# Designing a nanobody against a CoA-binding domain-containing protein

A lysine in a loop of this CoA-binding domain-containing protein is met by both CDR and framework side chains of the starting nanobody. Around it lie neighbouring loops, short strands and a helix. All structures and binding outcomes here come from computation, and none has been measured.

Target sequence (possibly one domain of the protein): MPIIEKDEDIKKILKESKNVAVVGISTNPSKPSYFVSEVVKNYGFNIYFVNPKYAGQEILGRPVYKSLLDILVDIDIVDVFRRPADVKFTAEEAKKKGFKTFWFQPGTVNEEVVKELDKEGYNVIVGKCMKVECQKLL

Starting nanobody: QVQLQESGGGLVQAGGSLRLSCAVSGITFGLLAFYWYRQAPGKQRELVAIIFTKGTTQYADSAKGRFTISRDNTKNTVYLQMDNLKPEDTAVYYCNAHFNGAEYWGQGTQVTVSS

Co-folded model of the target and the binder:
Amino acid sequence: MPIIEKDEDIKKILKESKNVAVVGISTNPSKPSYFVSEVVKNYGFNIYFVNPKYAGQEILGRPVYKSLLDILVDIDIVDVFRRPADVKFTAEEAKKKGFKTFWFQPGTVNEEVVKELDKEGYNVIVGKCMKVECQKLL
Amino acid sequence: QVQLQESGGGLVQAGGSLRLSCAVSGITFGLLAFYWYRQAPGKQRELVAIIFTKGTTQYADSAKGRFTISRDNTKNTVYLQMDNLKPEDTAVYYCNAHFNGAEYWGQGTQVTVSS
Repeated sequence: MPIIEKDEDIKKILKESKNVAVVGISTNPSKPSYFVSEVVKNYGFNIYFVNPKYAGQEILGRPVYKSLLDILVDIDIVDVFRRPADVKFTAEEAKKKGFKTFWFQPGTVNEEVVKELDKEGYNVIVGKCMKVECQKLL
Repeated sequence: QVQLQESGGGLVQAGGSLRLSCAVSGITFGLLAFYWYRQAPGKQRELVAIIFTKGTTQYADSAKGRFTISRDNTKNTVYLQMDNLKPEDTAVYYCNAHFNGAEYWGQGTQVTVSS
């Protein structure tokens, strides 16, 4: 399955997805994980925040989970705001949890993980801002 | 020392009820999110319910409509009310707490549901 690059394919994923896990959420409004999620939240997605540092708290009116494995609904999109070095651990947890699309935000891309997930048949979106794609395509 | 002490387990007939308690000491209770896990013999440990610091709850499908997680900040205690119990609910139930990347576990309490 190819890496998802065409606007029509990204739009289809966005329209068909409901549950989004945001991995690496920050409490700081100046961080991309915060201000991207603030915008994306308004497009009708159910947002599930993940960060062990802030687990148990609320950010943007939503609870923060310690791990993807603690989210008790099916996840459509894993939206990643982590350093490339750490993304492998996120991908491993995501595979145990189950998901449809792995979305690498700008600055998070780990090429080994991209190739692995693509080979295993997951939808992969690479180096795109989910806020920008929602604003452009929805 | 942070301690989580479960109690309230035991033997109960199918269709019955139990309330598990998790008493917490050695840390500020209000900072913690709490989890109930269970593990049946030969099975992987599974998450049953979550209560977040502000009281929002989440439940596994197997628990929805039958189990209720709650917290009492005045008693520093988390509860799991289990109603309409079934033999498949038989397991050791563990209280788990989380704060700032650290996890704390209780010793577990046995729940046995006879048919």

Numbering runs sequentially along each chain rather than by an antibody scheme. Every mutation is in the nanobody, and each mutant is built from and compared with the incumbent, the best design so far.

## 1. Lys54 to His

What happens when Lys54 in CDR2 becomes histidine?

Prediction: The mutant is predicted to bind more weakly. Lys54 rests against the target's Glu58, and histidine forms a hydrogen bond there instead. A long, positive side chain may suit this acidic neighbour better than a shorter, mostly neutral one.

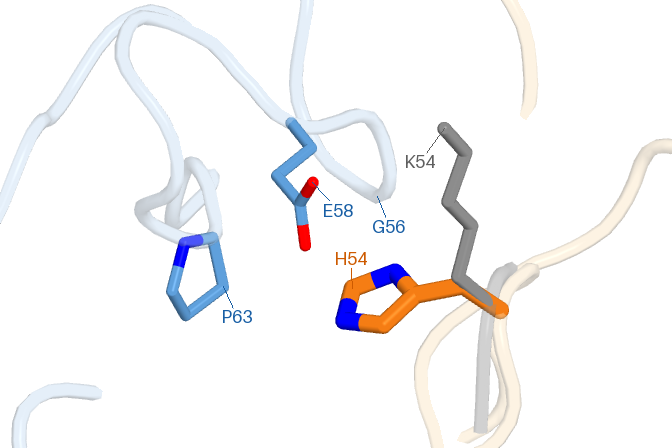
Lys54 to His near target Gly56, Glu58 and Pro63, with the old side chain gray, the new one orange and target residues blue. Dashes in these pictures mark polar contacts in a single prediction; some don't hold up in repeat predictions, and the text doesn't count them.

## 2. Thr53 to Asn and Asn96 to Phe

How does asparagine at 53 in CDR2 fare alongside phenylalanine at 96 in CDR3?

Prediction: This pair is predicted to bind more weakly. Asn53 keeps the backbone-to-backbone hydrogen bond with target Gly56 but lacks threonine's additional bond to that backbone. Phe96 lies against target Lys66, which Asn96 only grazes.

Elsewhere, the nanobody's Gln58 gains a hydrogen bond to target Tyr65, while Tyr37 loses its bond to target Lys66 and Gly101 its backbone bond to target Pro52. Either mutation could be responsible.

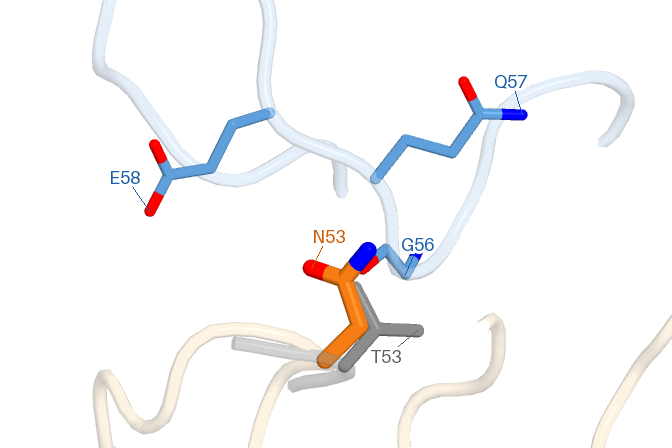
Thr53 to Asn beside target Gly56, Gln57 and Glu58.

## 3. Ala33 to Pro

What does proline do in place of Ala33 in CDR1?

Prediction: Much weaker binding is predicted. Ala33 just brushes target Gly56, and the mutant yields no reliable model of the complex. Proline restricts the backbone and removes its amide hydrogen, so it may distort this part of the nanobody.

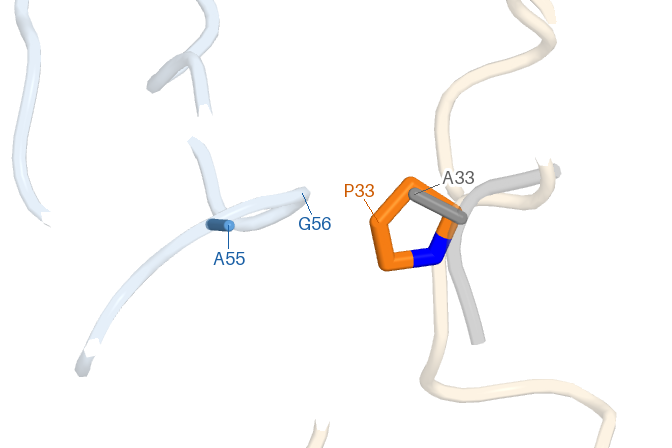
Ala33 to Pro near target Ala55 and Gly56.

## 4. His98 to Tyr

How does binding respond to tyrosine in place of His98 in CDR3?

Prediction: The mutant is predicted to bind far more tightly and becomes the incumbent. Both side chains hydrogen-bond to the backbone of target Pro52 and sit against target Pro52, Ala55 and Lys66. The nanobody's Gly101 loses its backbone bond to Pro52. These contacts do not explain the gain, though the larger ring may cover this patch more fully.

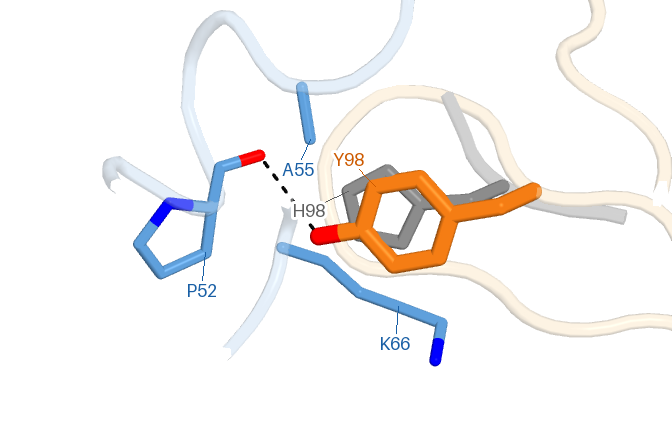
His98 to Tyr among target Pro52, Ala55 and Lys66.

## 5. Phe52 to Tyr

What follows from turning Phe52 in CDR2 into tyrosine?

Prediction: It is predicted to bind far more weakly. Phe52 nestles against target Gly56, Pro63 and Tyr65, whereas the mutant cannot be placed with confidence. The added hydroxyl may lack room or a polar partner on this largely nonpolar surface.

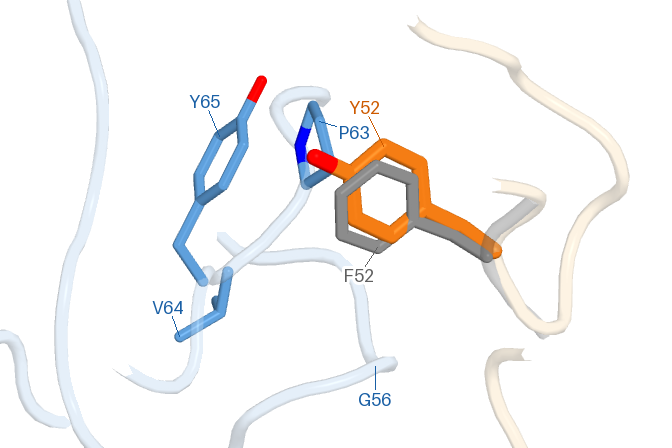
Phe52 to Tyr, laid onto the incumbent's pose, with target Gly56, Pro63, Val64 and Tyr65.

## 6. Ala33 to Ser and Phe52 to Leu

What comes of pairing serine at 33 with leucine at 52?

Prediction: Together they give much weaker predicted binding. Ser33, like alanine, hardly meets target Gly56. Leu52 still touches target Gly56 and Pro63 but no longer Tyr65, which the nanobody's Gln58 now contacts. Losing the aromatic ring is a plausible cause, although serine's share is unknown.

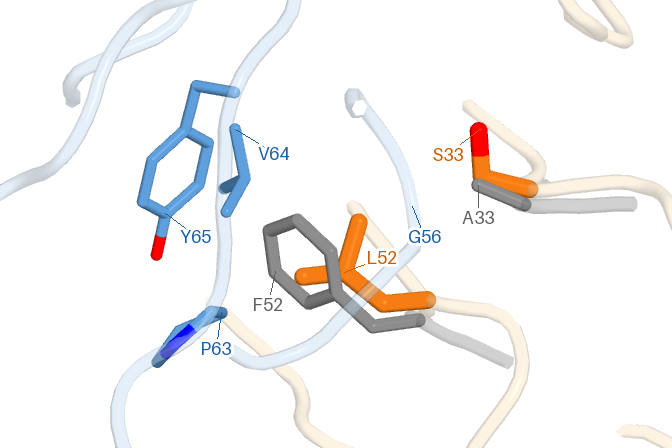
Phe52 to Leu and Ala33 to Ser with target Gly56, Pro63, Val64 and Tyr65.

## 7. Tyr35 to Pro

How does the design respond when Tyr35 in CDR1 becomes proline?

Prediction: The mutant is predicted to bind much more weakly. Tyr35 leans on target Lys66, but with proline no dependable binding arrangement emerges. The mutation removes an aromatic surface and may also disturb the backbone.

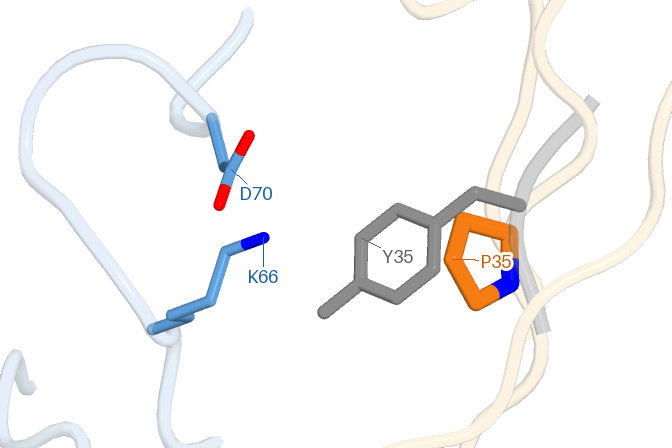
Tyr35 to Pro near target Lys66 and Asp70.

## 8. Gln58 to Tyr

What is the effect of tyrosine in place of Gln58 in CDR2?

Prediction: Predicted binding is far weaker. Gln58 skims target Tyr65 and Leu72, while the new ring settles against target Pro63. That contact does not account for the loss, but the ring may be too bulky here.

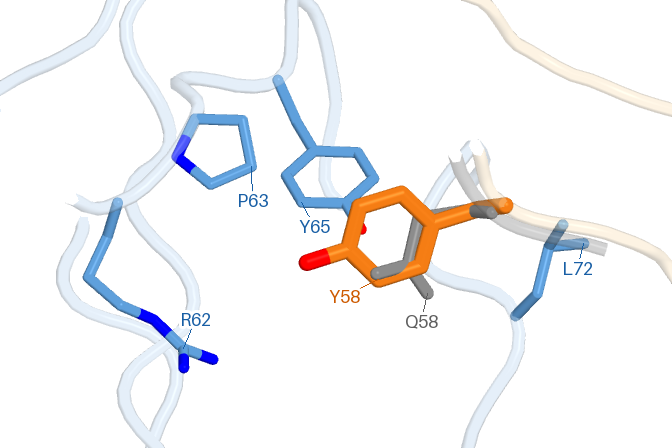
Gln58 to Tyr with target Arg62, Pro63, Tyr65 and Leu72.

## 9. Gln58 to Asp and Tyr59 to Met

How do aspartate at 58 and methionine at 59, both in CDR2, fare together?

Prediction: This mutant is predicted to bind more tightly, and both mutations join Tyr98 in the incumbent. Asp58 turns glutamine's faint contacts into a hydrogen bond with target Tyr65 and close contact with target Leu72, which the nanobody's Ile50 gives up. Met59, like tyrosine, scarcely reaches Leu72. A carboxylate is a good partner for a tyrosine hydroxyl, but neither mutation is tested alone.

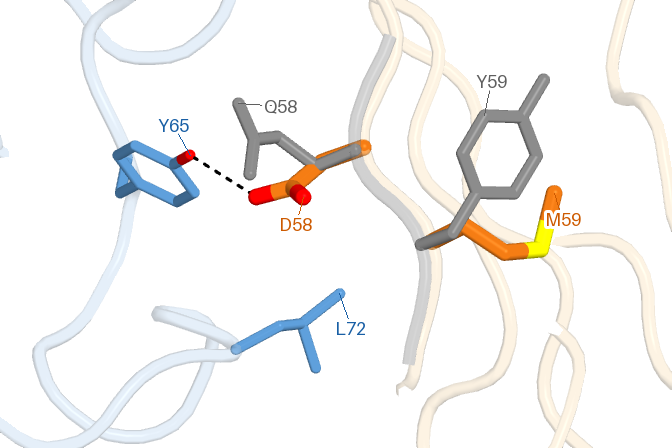
Gln58 to Asp and Tyr59 to Met beside target Tyr65 and Leu72.

## 10. Lys54 to Asn

What happens with asparagine in place of Lys54?

Prediction: Weaker binding is predicted. Asn54 makes only glancing contact with target Glu58, where lysine rests, and the nanobody's Thr56 loses its hydrogen bond to that glutamate. As with histidine, reduced reach and charge may be the cost.

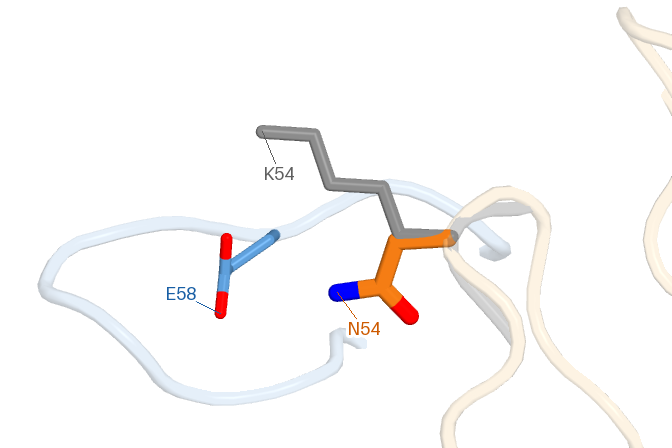
Lys54 to Asn beside target Glu58.

## 11. Tyr35 to Arg

What does arginine do in place of Tyr35?

Prediction: The mutant is predicted to bind far more weakly. Arg35 trades tyrosine's contact with target Lys66 for a salt bridge with target Asp70. The nanobody's Tyr37 loses its hydrogen bond to Lys66, while Glu103 gains packing against that lysine. The new charge pair apparently cannot replace the ring, which proline also removes.

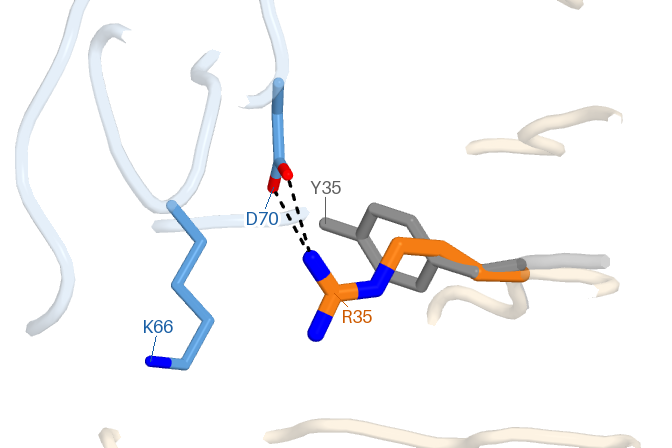
Tyr35 to Arg with target Lys66 and Asp70.

## 12. Thr56 to Pro and Glu103 to Gly

How does proline at 56 in CDR2 combine with glycine at 103 in CDR3?

Prediction: The combination is predicted to bind more weakly. Thr56's hydrogen bond to target Glu58 dwindles to a slight touch, and Glu103's salt bridge to target Lys66 disappears. The nanobody's Thr53 also stops packing against target Gly56. Each mutation removes a polar link, so their costs cannot be separated.

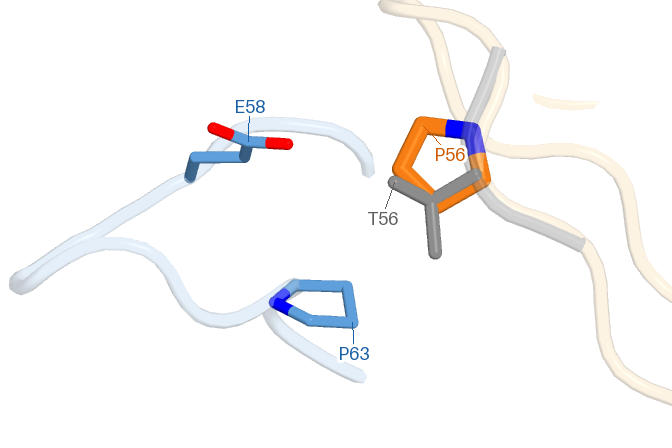
Thr56 to Pro near target Glu58 and Pro63.

## 13. Tyr98 to Lys

What follows when Tyr98 becomes lysine?

Prediction: Binding is predicted to be much weaker. Lys98 keeps contact with target Lys66 but loses Ala55 and Pro52, including the hydrogen bond. The nanobody's Tyr35 and Tyr37 lose their contacts with Lys66, and Ala33 replaces Thr53 in packing against target Gly56. A flexible chain probably covers this patch poorly, and its charge may repel Lys66.

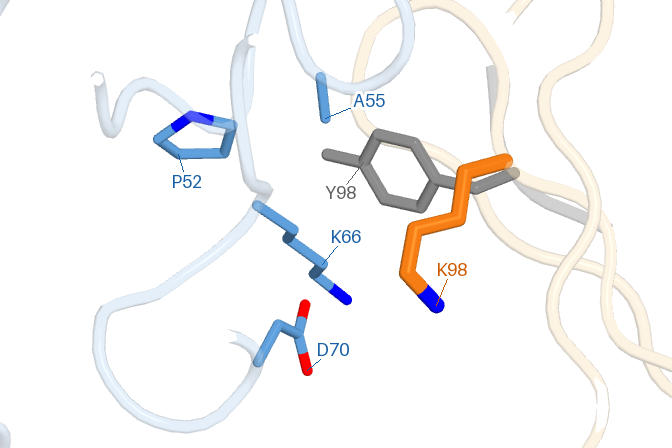
Tyr98 to Lys with target Pro52, Ala55, Lys66 and Asp70.

## 14. Tyr98 to His

What happens if Tyr98 returns to histidine, with Asp58 and Met59 present?

Prediction: It is predicted to bind more weakly. Histidine keeps the contacts with target Pro52, Ala55 and Lys66, and the nanobody's Gly101 regains its backbone bond to Pro52. As in mutant 4, the larger ring seems to matter more than that bond.

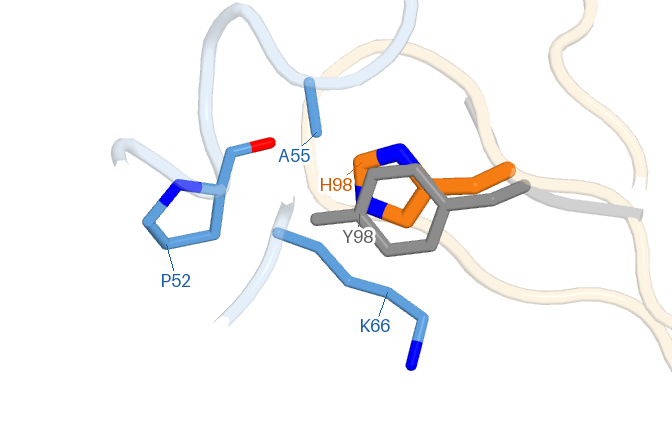
Tyr98 to His among target Pro52, Ala55 and Lys66.

## 15. Ala33 to Leu

How does the design respond to leucine in place of Ala33?

Prediction: The mutant is predicted to bind more tightly and takes over as the incumbent. Leu33 lies against target Ala55 and Gly56, probably filling space that alanine leaves beside these small residues. The nanobody's Tyr35 switches from target Lys66 to touch and hydrogen-bond with target Asp70, and Tyr37 loses its bond to Lys66.

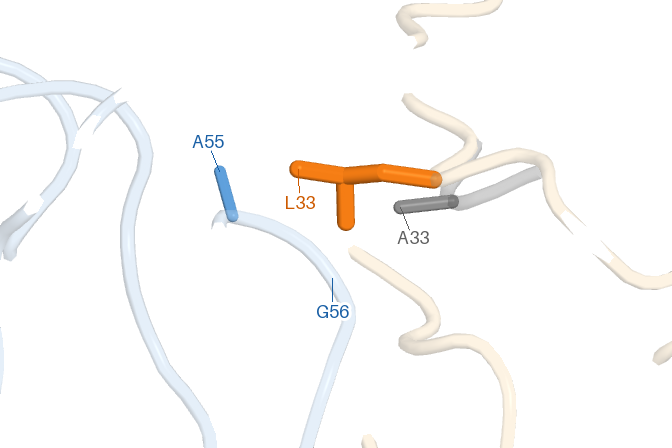
Ala33 to Leu beside target Ala55 and Gly56.

## 16. Leu33 to Ala and Asn100 to Asp

What comes of alanine at 33 together with aspartate at 100 in CDR3?

Prediction: This pair is predicted to bind more weakly. Ala33 loses target Ala55 and only brushes Gly56. The nanobody's Tyr35 leaves target Asp70 for Lys66, and Tyr37 regains its bond to that lysine. Asp100, like asparagine, stays at the fringe of target Pro52 and Lys53. Mutant 15 suggests that losing leucine is the main cost.

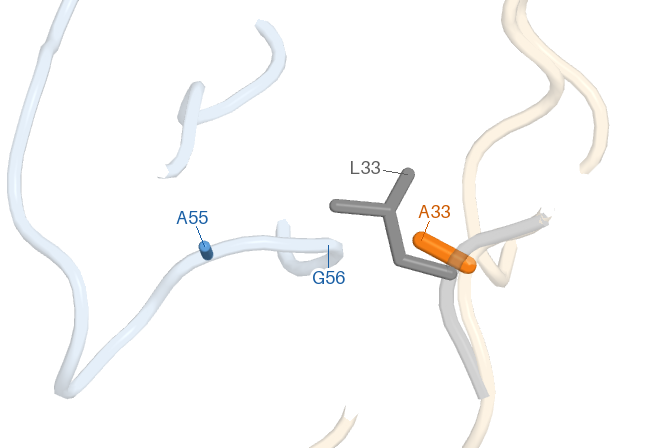
Leu33 to Ala beside target Ala55 and Gly56.

## The resulting design

Mutant 15 is the best overall, carrying Leu33, Asp58, Met59 and Tyr98. It is predicted to bind far more tightly than the starting nanobody, with a confidently modelled interface.

Final nanobody: QVQLQESGGGLVQAGGSLRLSCAVSGITFGLLLFYWYRQAPGKQRELVAIIFTKGTTDMADSAKGRFTISRDNTKNTVYLQMDNLKPEDTAVYYCNAYFNGAEYWGQGTQVTVSS

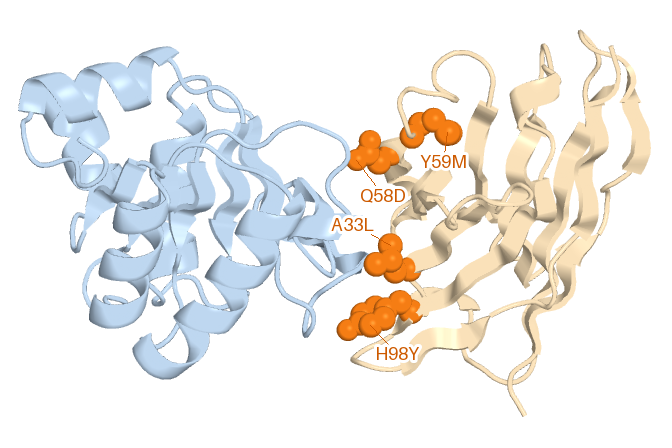
The whole final complex, with the target pale blue, the nanobody pale orange and side chains that differ from the start as orange spheres.

## What this target wants from a binder

The predictions favor well-fitted rings and nonpolar side chains: Tyr98 by target Pro52, Ala55 and Lys66, Phe52 across target Gly56 and Pro63 to Tyr65, and Leu33 against target Ala55 and Gly56. They also favor keeping Tyr35, which finally hydrogen-bonds to target Asp70. The nanobody's Leu47 and Ile50 add contact but are never varied.

Among polar positions, the predictions favor the long, positive Lys54 beside target Glu58. Support for the others comes from paired mutations: Thr53 bonding to target Gly56, Thr56 to target Glu58, Asp58 to target Tyr65, and Glu103 forming a salt bridge with target Lys66.

The predictions argue against proline at nanobody positions 33 and 35, arginine at 35, tyrosine at 52 or 58, and lysine at 98. A new hydrogen bond or salt bridge does not by itself ensure tighter predicted binding.